# Binder Design Against an AAA Family ATPase: A Worked Optimization

The target was a bacterial AAA family ATPase, a member of a large group of proteins that use ATP to drive mechanical work on other molecules. The chain studied may be only one domain of it. The binder was a minibinder of 65 residues. Both the structures and the changes in binding described here were computed, by a model judging predicted interfaces, and nothing was measured.

Target sequence: MFYHLETIEEFDFSFQPNLKDKEVIRLGSLDFIEQKTNVIFLGPPGVGKTHLSIGLGIKTCMAKYRVVFTSAQRLIEELMLSQRDGSLMERLMAYSRLHLLIIDELGYMPITREQANLLFQLISIRYKKGSIILTSNYNFGEWGRIFEDNVVASAIIDRLVHHARIFYISGSSYIEYSYRVFEFRSSRVL

Starting binder sequence: FDDNFVLGMDTPEQAALDYQAITNPEYGEIYRQIRREARRRGEKLTPAEFHAEFKRRVEEYEARR

The two are predicted to dock like this:
């Protein structure tokens, strides 16, 4: 067992996971930060989603961007407390100033409707202002169970993936998706 | 916000310390304690100041194990 602080030369800072997909490697260019594109990693536990997210976070921070890493659970708890003490807008504005917010392990615990609404507000205030990296052990089709409401889950998914790149990671492979909302503000007309 | 990992590094060594804080729960708690204490004192630590203190506390923690 190494003490993590013993030598810098043994620590690998490169964004080169054991995954060989060119599109994952291309994330290391940080174009997604400049484009304010979200990045979503989905797949079973232990396939490297969190490691990829931390590596991208470190690379982004070394490029002098403002970066925060948090678990979904800690983030949601913070937003709940800030709502109760009247500081929610101040907290949301603080999160809106980040170039990258990494939200790890969405769906580890069930999410109430009130909590989902707070998460939706955060995702919405960041839209086209900054990037989110989000990881989850559950595919989008399973998010109805996480939020215990398919309508709420769909609203969060739609906002999150409106400007996003999605990676499904299953051991030795993954599939990238590009997602666009084809209903461009037409809901007010129809 | 204060319980999150606000990443801030100027050097590869500082990046390694941040990675270790995120991936080791006990180091992560030390990391967050320094952030909370600095905020309570109204201090804004540079990356160098923060990581020097983080390293010092981790070394003390490991010496007691």
């Amino acid at each position: 067992m190494f003490y993590h602080l013993e030598t810098i030369e043994e620590f690998d800072f490169s964004f080169q996971p054991n995954l060989k997909d060119k599109e994952v490697i291309r994330l290391g260019s940080l174009d997604f930060i400049e484009q304010k594109t979200n990045v979503i990693f989905l797949g079973p536990p232990g396939v490297g989603k969190t490691h990829l997210s931390i590596g991208l976070g470190i690379k982004t921070c070394m490029a002098k961007y403002r970066v925060v890493f948090t678990s979904a659970q800690r983030l949601i708890e913070e937003l709940m407390l800030s709502q109760r003490d009247g500081s929610l807008m101040e907290r949301l504005m603080a999160y809106s100033r980040l170039h990258l917010l990494i939200i790890d392990e969405l769906g580890y615990m069930p999410i109430t409707r009130e909590q989902a609404n707070l998460l939706f507000q955060l995702i919405s205030i960041r839209y086209k202002k900054g990037s989110i990296i989000l990881t989850s052990n559950y595919n989008f089709g399973e998010w109805g169970r996480i939020f215990e409401d398919n309508v709420v889950a769909s609203a969060i998914i739609d906002r999150l993936v409106h400007h996003a790149r999605i990676f499904y990671i299953s051991g030795s492979s993954y599939i990238e998706y590009s997602y666009r909302v084809f209903e461009f503000r037409s809901s007010r007309v129809l | 916000f204060d319980d999150n990992f606000v990443l801030g590094m100027d050097t590869p060594e500082q990046a390694a310390l941040d990675y270790q804080a995120i991936t080791n729960p006990e180091y992560g708690e030390i990391y967050r304690q320094i952030r909370r204490e600095a905020r309570r004192r109204g201090e804004k630590l540079t990356p160098a100041e923060f990581h020097a203190e983080f390293k010092r506390r981790v070394e003390e923690y490991e010496a007691r194990r």

The site combined a greasy groove with a polar edge. On the target, a helix offered Ile54, Ile58, Cys61 and Met62, and the neighboring strand ran from Val67 to Thr70. Leu5, near the start of the target chain, added another nonpolar patch. The polar edge included the target's Thr70, Arg74, Glu78 and Tyr95.

The starting binder laid its first ten residues, a loop, along that strand. Binder Phe5 and Leu7 made backbone-to-backbone hydrogen bonds with target Phe69 and Val67. Binder helix 1 covered the target's Ile54 and Ile58, and helix 2 contributed Tyr27 and Arg32 at the margin.

Each step below introduced one or two mutations into the incumbent, the best design so far. A mutant replaced the incumbent only if its predicted binding was better.

## 1. Ala15Asp

Ala15 sat in binder helix 1, where its small nonpolar side chain rested against the target's Phe13. The mutation put a negatively charged, slightly larger side chain there.

Predicted binding was reduced, and the starting design remained the incumbent. The model found no reliable placement for the mutant, so it gave no new contacts to read. A likely reason is that a charge was poorly suited to a spot facing an aromatic, nonpolar residue.

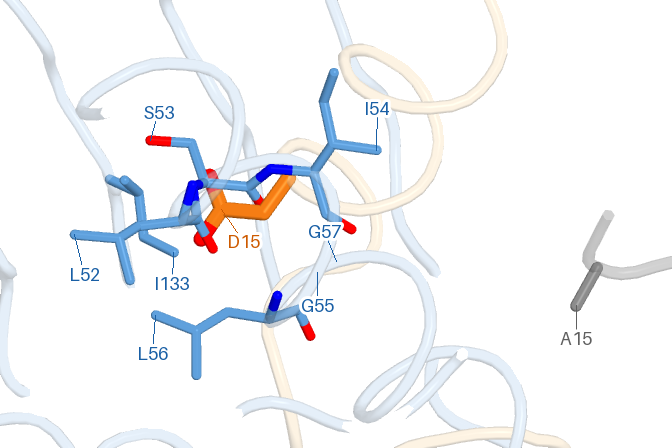
Close-up of Ala15Asp laid onto the earlier design's pose, with the old side chain in gray, the new one in orange, and target residues Phe-facing helix neighbors Ile54 and Gly57 among those in blue. Dashes in these pictures mark polar contacts in a single prediction; the text goes by what most predictions agree on, which may be fewer bonds.

## 2. Val6Pro

Val6 lay in the binder's opening loop, touching the target's Val68 on the central strand. Proline is also nonpolar, but its side chain closes into a ring with the backbone.

The mutation was predicted to be harmful, and the incumbent stayed in place. No trustworthy pose emerged for the mutant. Since both residues are nonpolar, a change in polarity does not account for the loss, and the contacts leave the cause open.

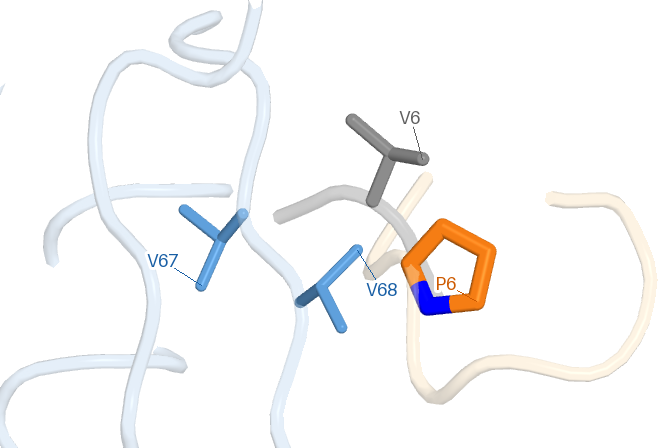
Close-up of Val6Pro, with target residues Val67 and Val68.

## 3. Leu17Trp

Leu17, in binder helix 1, made nonpolar contact with the target's Leu5. Tryptophan offered a much larger aromatic surface at the same position.

Predicted binding was unchanged, so the incumbent was kept. Trp17 made only slight contact with target Leu5, and elsewhere binder Tyr19 lost its contact with target Ile58. The extra size apparently found little additional target surface to cover.

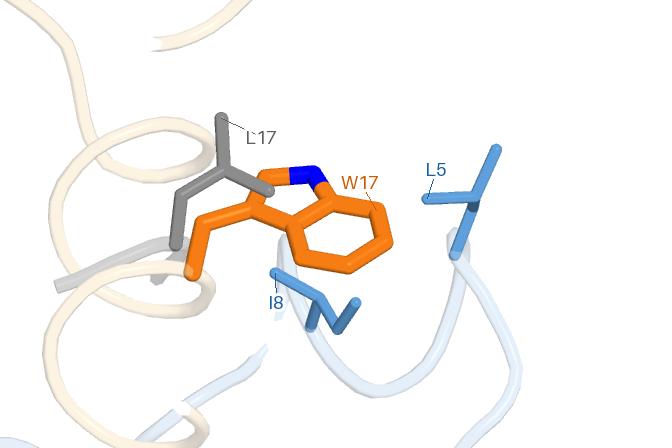
Close-up of Leu17Trp, with target residues Leu5 and Ile8.

## 4. Pro12Val

Pro12 stood in binder helix 1, against the target's Ile8. Valine is nonpolar too, and of similar size.

This mutation was predicted to diminish binding, and the starting design was still the incumbent. The mutant's pose could not be modelled with confidence. One nonpolar residue had replaced another, so the recorded contacts do not explain the result.

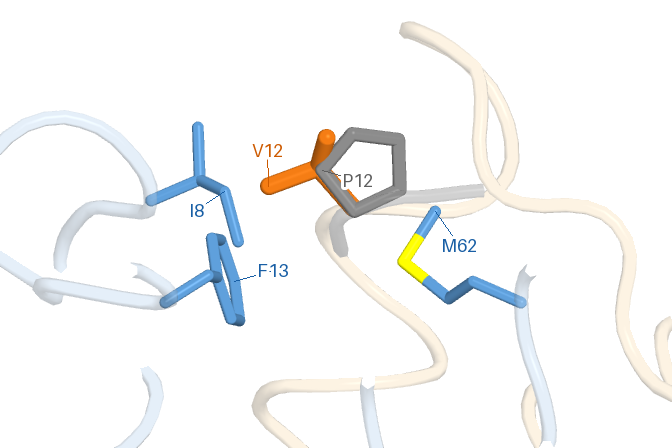
Close-up of Pro12Val laid onto the earlier design's pose, with target residues Ile8, Phe13 and Met62.

## 5. Ala16Ile

Ala16, also in binder helix 1, touched the target's Phe11. Isoleucine kept the position nonpolar but made it considerably bulkier.

Predicted binding was weaker, and the incumbent did not change. Again the model settled on no dependable pose. Size is the likeliest culprit, since the helix may have sat too close to the target here to admit a larger side chain.

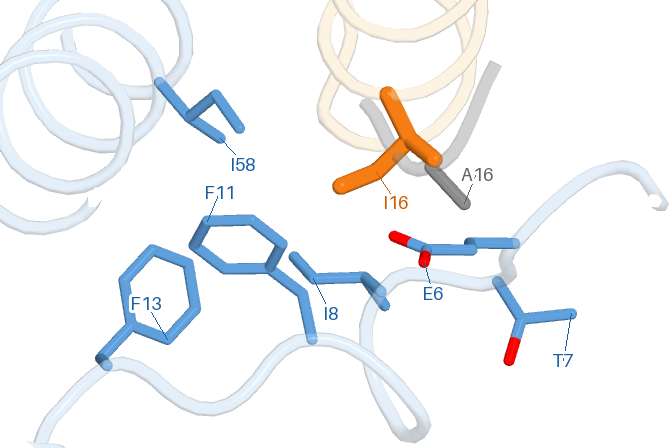
Close-up of Ala16Ile, with target residues Glu6, Thr7, Ile8, Phe11, Phe13 and Ile58.

## 6. Met9Phe + Tyr19Gln

Two mutations were made together. Met9, in the binder loop, contacted the target's Ile58, Cys61 and Met62. Tyr19, in helix 1, touched the target's Phe11, Ile54 and Ile58 and hydrogen-bonded to its His51.

The pair was predicted to be beneficial, and the double mutant became the incumbent. Phe9 held the same three target residues as Met9 had. Gln19 kept target Ile54 and Ile58, and its side chain gained a hydrogen bond to the backbone of target Glu6. The whole pose shifted: binder Ala15 and Ala16 now met target Leu5, and Ala16 also reached Tyr3, while the salt bridge from binder Asp10 to target Lys64 was lost, as was binder Gln20's contact with target Leu5. The new polar contact and the shift may both have helped, but this step cannot divide the credit between the two mutations.

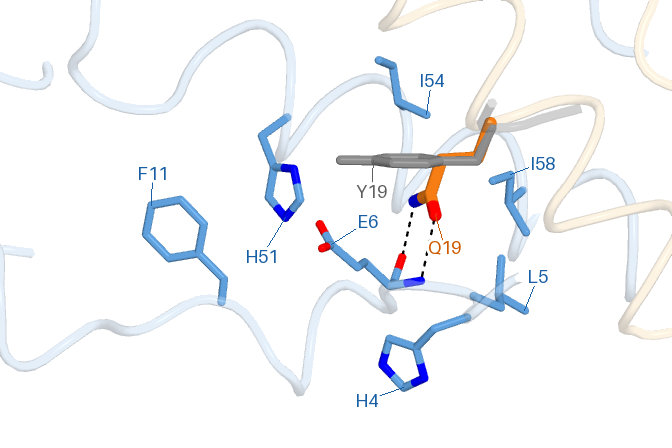
Close-up of Tyr19Gln, with target residues His4, Leu5, Glu6, Phe11, His51, Ile54 and Ile58.

## 7. Gln20Tyr

In the new incumbent, Gln20 of binder helix 1 made only a glancing contact with the target's Tyr3. Tyrosine brought a larger, aromatic side chain that could still form hydrogen bonds.

Predicted binding was greatly reduced, so the incumbent from step 6 stood. The mutant had no pose reliable enough to interpret. The added bulk may have been hard to accommodate.

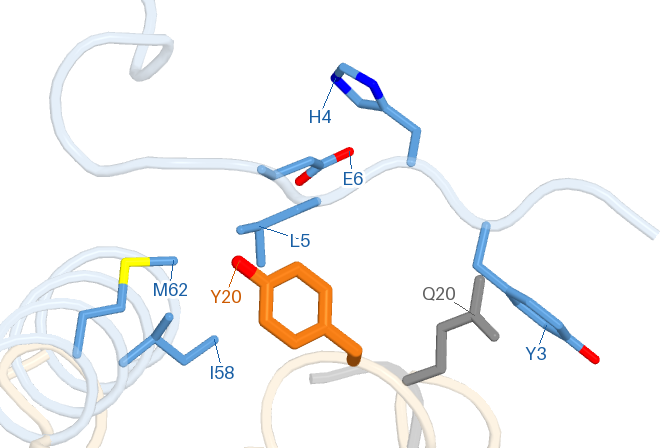
Close-up of Gln20Tyr laid onto the earlier design's pose, with target residues Tyr3, His4, Leu5, Glu6, Ile58 and Met62.

## 8. Leu7Val + Gln19Asn

Both mutations shortened a side chain slightly. Binder Leu7 contacted the target's Gly57, Ile58, Cys61 and Val67, and its backbone bonded to that of Val67. Binder Gln19 touched target Glu6, Ile54 and Ile58, with its side chain hydrogen-bonded to the backbone of Glu6.

The combination was predicted to be strongly deleterious, and the incumbent was retained. Neither new residue could be placed with confidence. Shorter side chains may have reached the target less well, but the step does not show which of the two mattered.

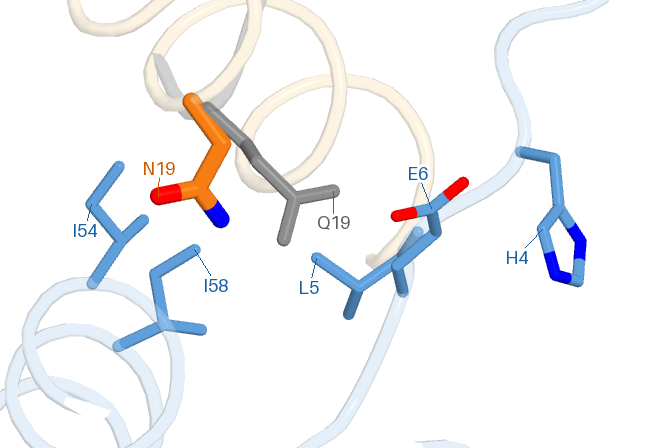
Close-up of Gln19Asn laid onto the earlier design's pose, with target residues His4, Leu5, Glu6, Ile54 and Ile58.

## 9. Phe1Lys

Phe1 opened the binder chain. Its ring lay against the target's Ala94, Tyr95 and Leu98, and its backbone hydrogen-bonded to target Glu78. Lysine replaced the aromatic ring with a flexible, positively charged chain.

Predicted binding was far weaker, and the incumbent carried on. No credible pose was available for the mutant. The probable reason is the loss of a large nonpolar ring from a largely nonpolar patch, which a charged side chain would not replace.

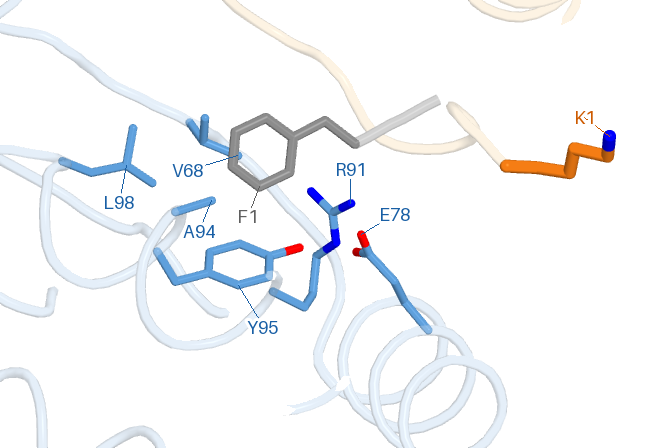
Close-up of Phe1Lys laid onto the earlier design's pose, with target residues Val68, Glu78, Arg91, Ala94, Tyr95 and Leu98.

## 10. Gln19Glu

Here Gln19 was changed alone. Its side chain hydrogen-bonded to the backbone of target Glu6 and touched Glu6, Ile54 and Ile58. Glutamate is nearly the same size but carries a negative charge.

The mutation was predicted to be harmful, and Gln19 remained in the incumbent. Glu19 kept its contact with target Ile54 but lost both the hydrogen bond and the contact with Ile58, and binder Lys55 came away from target Tyr3. Glu19 also sat near target Glu6, so repulsion between like charges probably contributed.

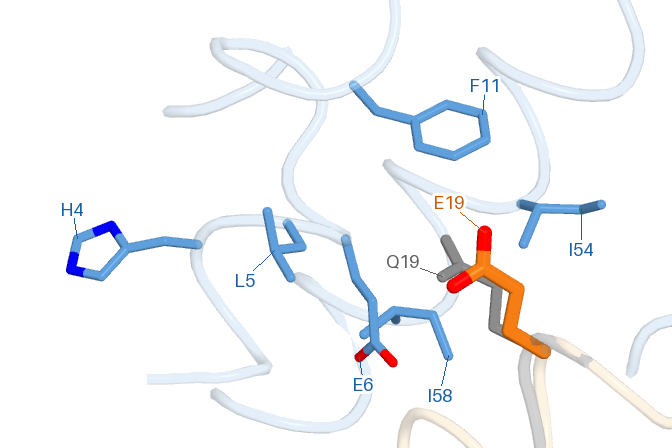
Close-up of Gln19Glu, with target residues His4, Leu5, Glu6, Phe11, Ile54 and Ile58.

## 11. Phe5Trp + Arg32Gln

Binder Phe5 touched target Phe69 and paired with it backbone to backbone. Binder Arg32, in helix 2, lay against target Arg74 despite their matching positive charges. The mutations enlarged the first side chain and removed the charge from the second.

Together they were predicted to diminish binding severely, leaving the incumbent unchanged. Neither new side chain had a dependable position. The larger tryptophan may have fitted poorly beside the strand, but the two effects were not separated.

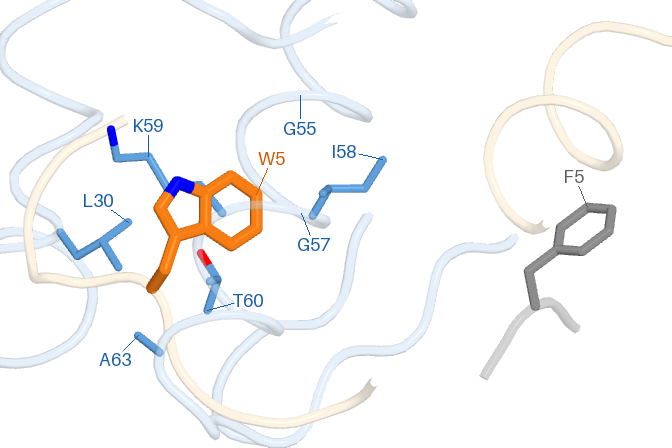
Close-up of Phe5Trp laid onto the earlier design's pose, with target residues Leu30, Gly55, Gly57, Ile58, Lys59, Thr60 and Ala63.

## 12. Asn4His

Asn4, in the binder loop, faced the target's polar edge. It touched Val68 and Thr70 and hydrogen-bonded to Thr70, Glu78 and Tyr95. Histidine is also polar, but larger and aromatic.

The mutation was predicted to boost binding, and the mutant became the incumbent. His4 kept all three hydrogen-bonding partners and extended its contacts to target Arg74, Glu78 and Tyr95. Binder Phe1 also regained contact with target Val68. The likely advantage was a broader side chain that covered more of the target without giving up polarity.

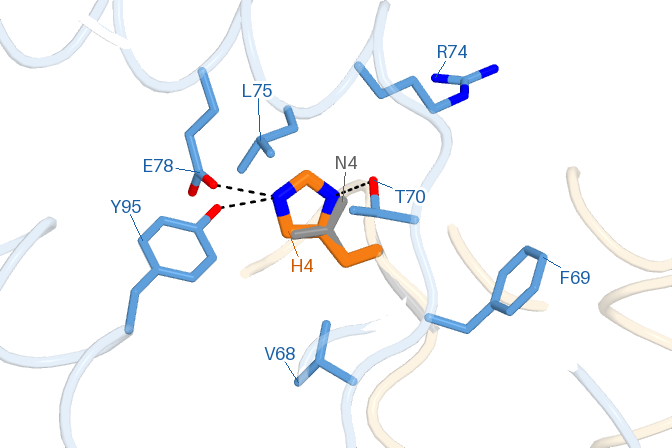
Close-up of Asn4His, with target residues Val68, Phe69, Thr70, Arg74, Leu75, Glu78 and Tyr95.

## 13. Leu7Ile + Pro12Leu

Binder Leu7 still contacted target Gly57, Ile58, Cys61 and Val67, with its backbone paired to Val67. Binder Pro12 now made only slight contact with target Leu5. Both replacements were nonpolar.

Predicted binding was much weaker, and the step 12 design stayed the incumbent. The model offered no firm pose for either residue. Polarity and charge had not changed, so the contacts give no clear reason, and the pair cannot be untangled.

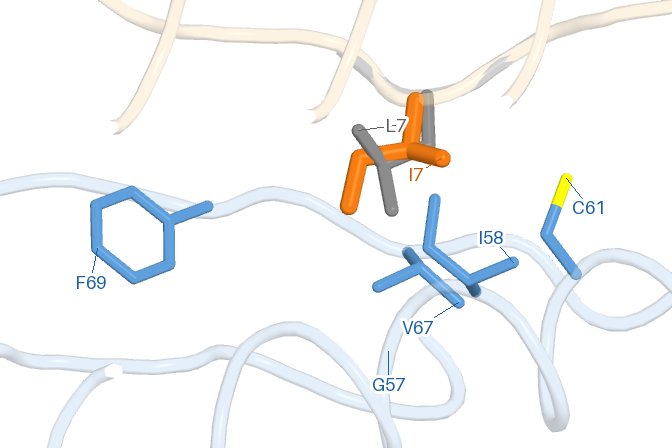
Close-up of Leu7Ile, with target residues Gly57, Ile58, Cys61, Val67 and Phe69.

## 14. Thr23Leu

Thr23, late in binder helix 1, only grazed the target's Ile54. Leucine was larger and fully nonpolar.

Predicted binding was improved, and this mutant became the incumbent. Leu23 made fuller contact with target Ile54 and added His51. There were costs: the hydrogen bond from binder Gln20's side chain to the backbone of target Phe2 disappeared, as did binder Val58's contact with target Met1. The extra nonpolar contact presumably outweighed them.

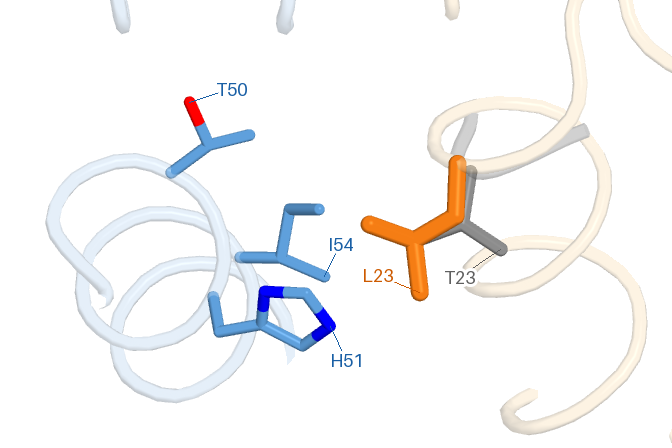
Close-up of Thr23Leu, with target residues Thr50, His51 and Ile54.

## 15. Val6Arg

Val6 still touched target Val68. Arginine would place a long, positively charged side chain at this nonpolar position.

The mutation was predicted to be highly deleterious, and the incumbent kept Val6. The mutant could not be placed reliably. A charged side chain was probably a poor match for the nonpolar surface around target Val68.

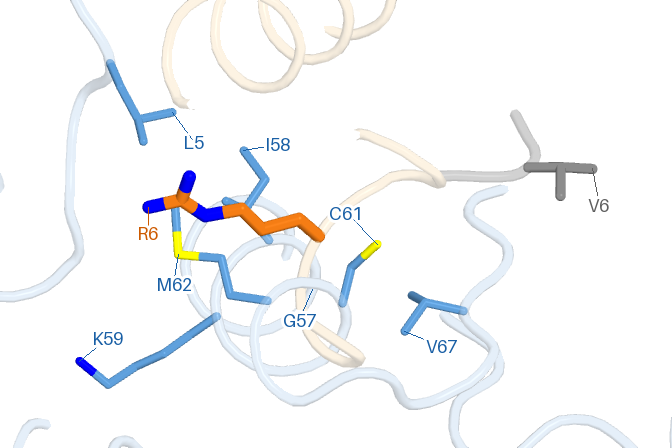
Close-up of Val6Arg laid onto the earlier design's pose, with target residues Leu5, Gly57, Ile58, Lys59, Cys61, Met62 and Val67.

## 16. Gln20Ala

Binder Gln20 now had only a light contact with the target's Phe2. Alanine removed most of the side chain.

The mutation was predicted to be neutral, so the incumbent was not replaced. Ala20 had no lasting contact with the target. Little had been touching there beforehand, so little was lost.

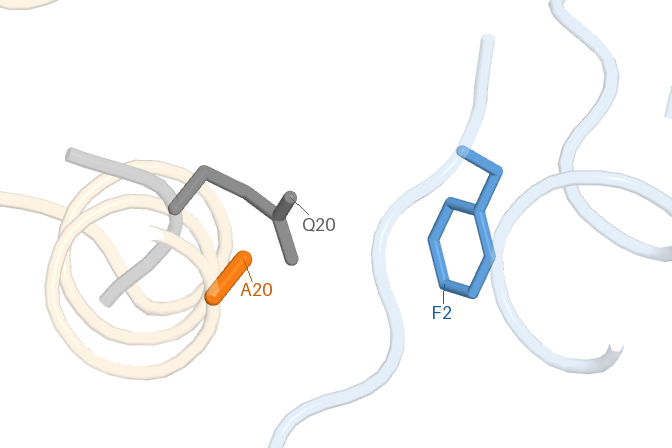
Close-up of Gln20Ala, with target residue Phe2.

## 17. Val6Leu + Glu59Asp

Binder Val6 contacted target Val68, while Glu59, in binder helix 3, only brushed target Met1. The first mutation lengthened a nonpolar side chain, and the second shortened an acidic one.

Predicted binding fell sharply, and the incumbent remained. Yet Leu6 still met target Val68, Asp59 still grazed Met1, and binder Gln20 and Tyr27 gained contacts with target Tyr3, including a hydrogen bond from Tyr27. These contacts do not explain the loss, nor does the step show which mutation caused it.

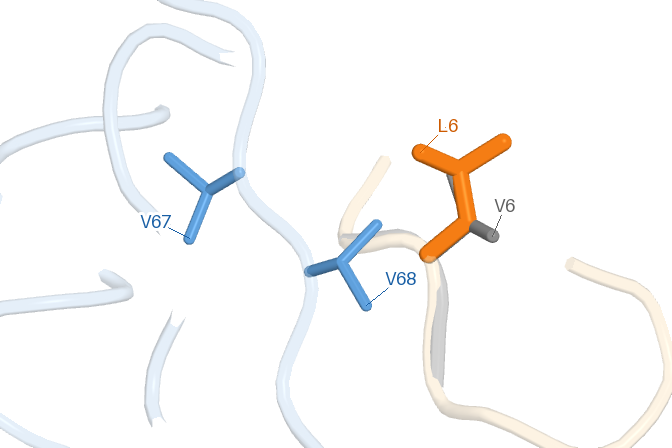
Close-up of Val6Leu, with target residues Val67 and Val68.

## 18. Phe9Pro

Binder Phe9 filled the space beside the target's Ile58, Cys61 and Met62. Proline was smaller and had no aromatic ring.

The mutation was predicted to be severely harmful, and the incumbent held. Pro9 still touched target Cys61 and Met62 but lost Ile58, and binder Leu7 and Gln19 lost their contacts with Ile58 too. A new contact between binder Gln20 and target Tyr3 did not compensate. The smaller side chain probably left the groove less well filled.

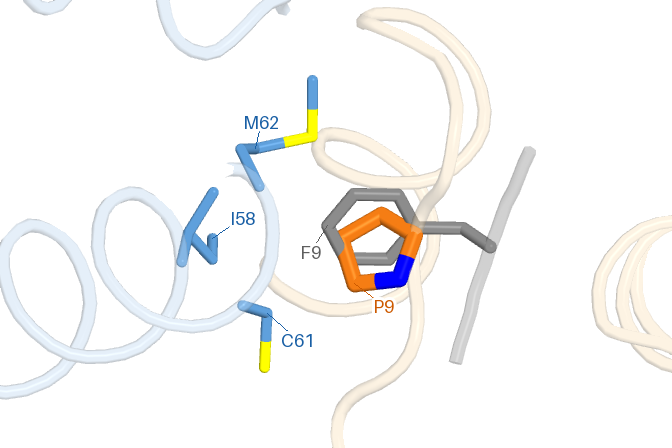
Close-up of Phe9Pro, with target residues Ile58, Cys61 and Met62.

## The final design

The overall best was the design from step 14, carrying Asn4His, Met9Phe, Tyr19Gln and Thr23Leu. Its predicted binding was far stronger than that of the starting design, and its interface was modelled with confidence.

Final binder sequence: FDDHFVLGFDTPEQAALDQQAILNPEYGEIYRQIRREARRRGEKLTPAEFHAEFKRRVEEYEARR

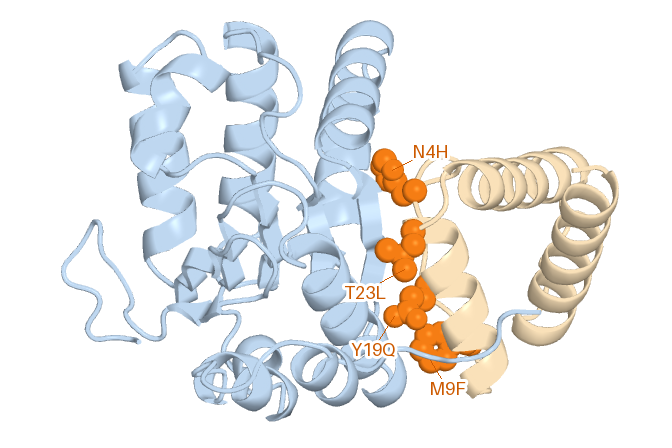
The whole final complex, with the target in pale blue, the binder in pale orange, and the side chains that differ from the start as orange spheres.

## What this target wants from a binder

The predictions favored a nonpolar binder loop along the target's Val67 to Thr70 strand. Phe1 was best left aromatic, since lysine there was predicted to be very costly. Val6 was best kept: proline and arginine each reduced predicted binding, and leucine did so in a pair. Leu7 and Phe5 carried both side-chain and backbone contacts, and every pair that altered either one fared much worse, though their own shares remain unproven. At position 9, a large nonpolar side chain suited the groove of target Ile58, Cys61 and Met62. Phenylalanine arrived in a successful pair, and proline in its place was strongly disfavored.

At the polar edge, position 4 favored a side chain that could hydrogen-bond to target Thr70, Glu78 and Tyr95 while covering surface, and histidine did both. Position 19 favored neutral glutamine, because a negative charge there lay close to target Glu6. Asparagine was tested only alongside another mutation.

Along the rest of helix 1, position 23 favored a nonpolar leucine against target His51 and Ile54. Positions 15 and 16 favored small alanine, with charge disfavored at the first and bulk at the second. Proline was the safer choice at position 12, for reasons the contacts do not reveal. Position 17 tolerated tryptophan without gain, and position 20 tolerated alanine but not tyrosine.

Overall, the predictions favored filling the greasy groove, keeping neutral polar groups where the target offers hydrogen bonds, and avoiding charge on nonpolar surfaces or bulk where the helix sits close. Whether any of these designs truly binds remains unknown.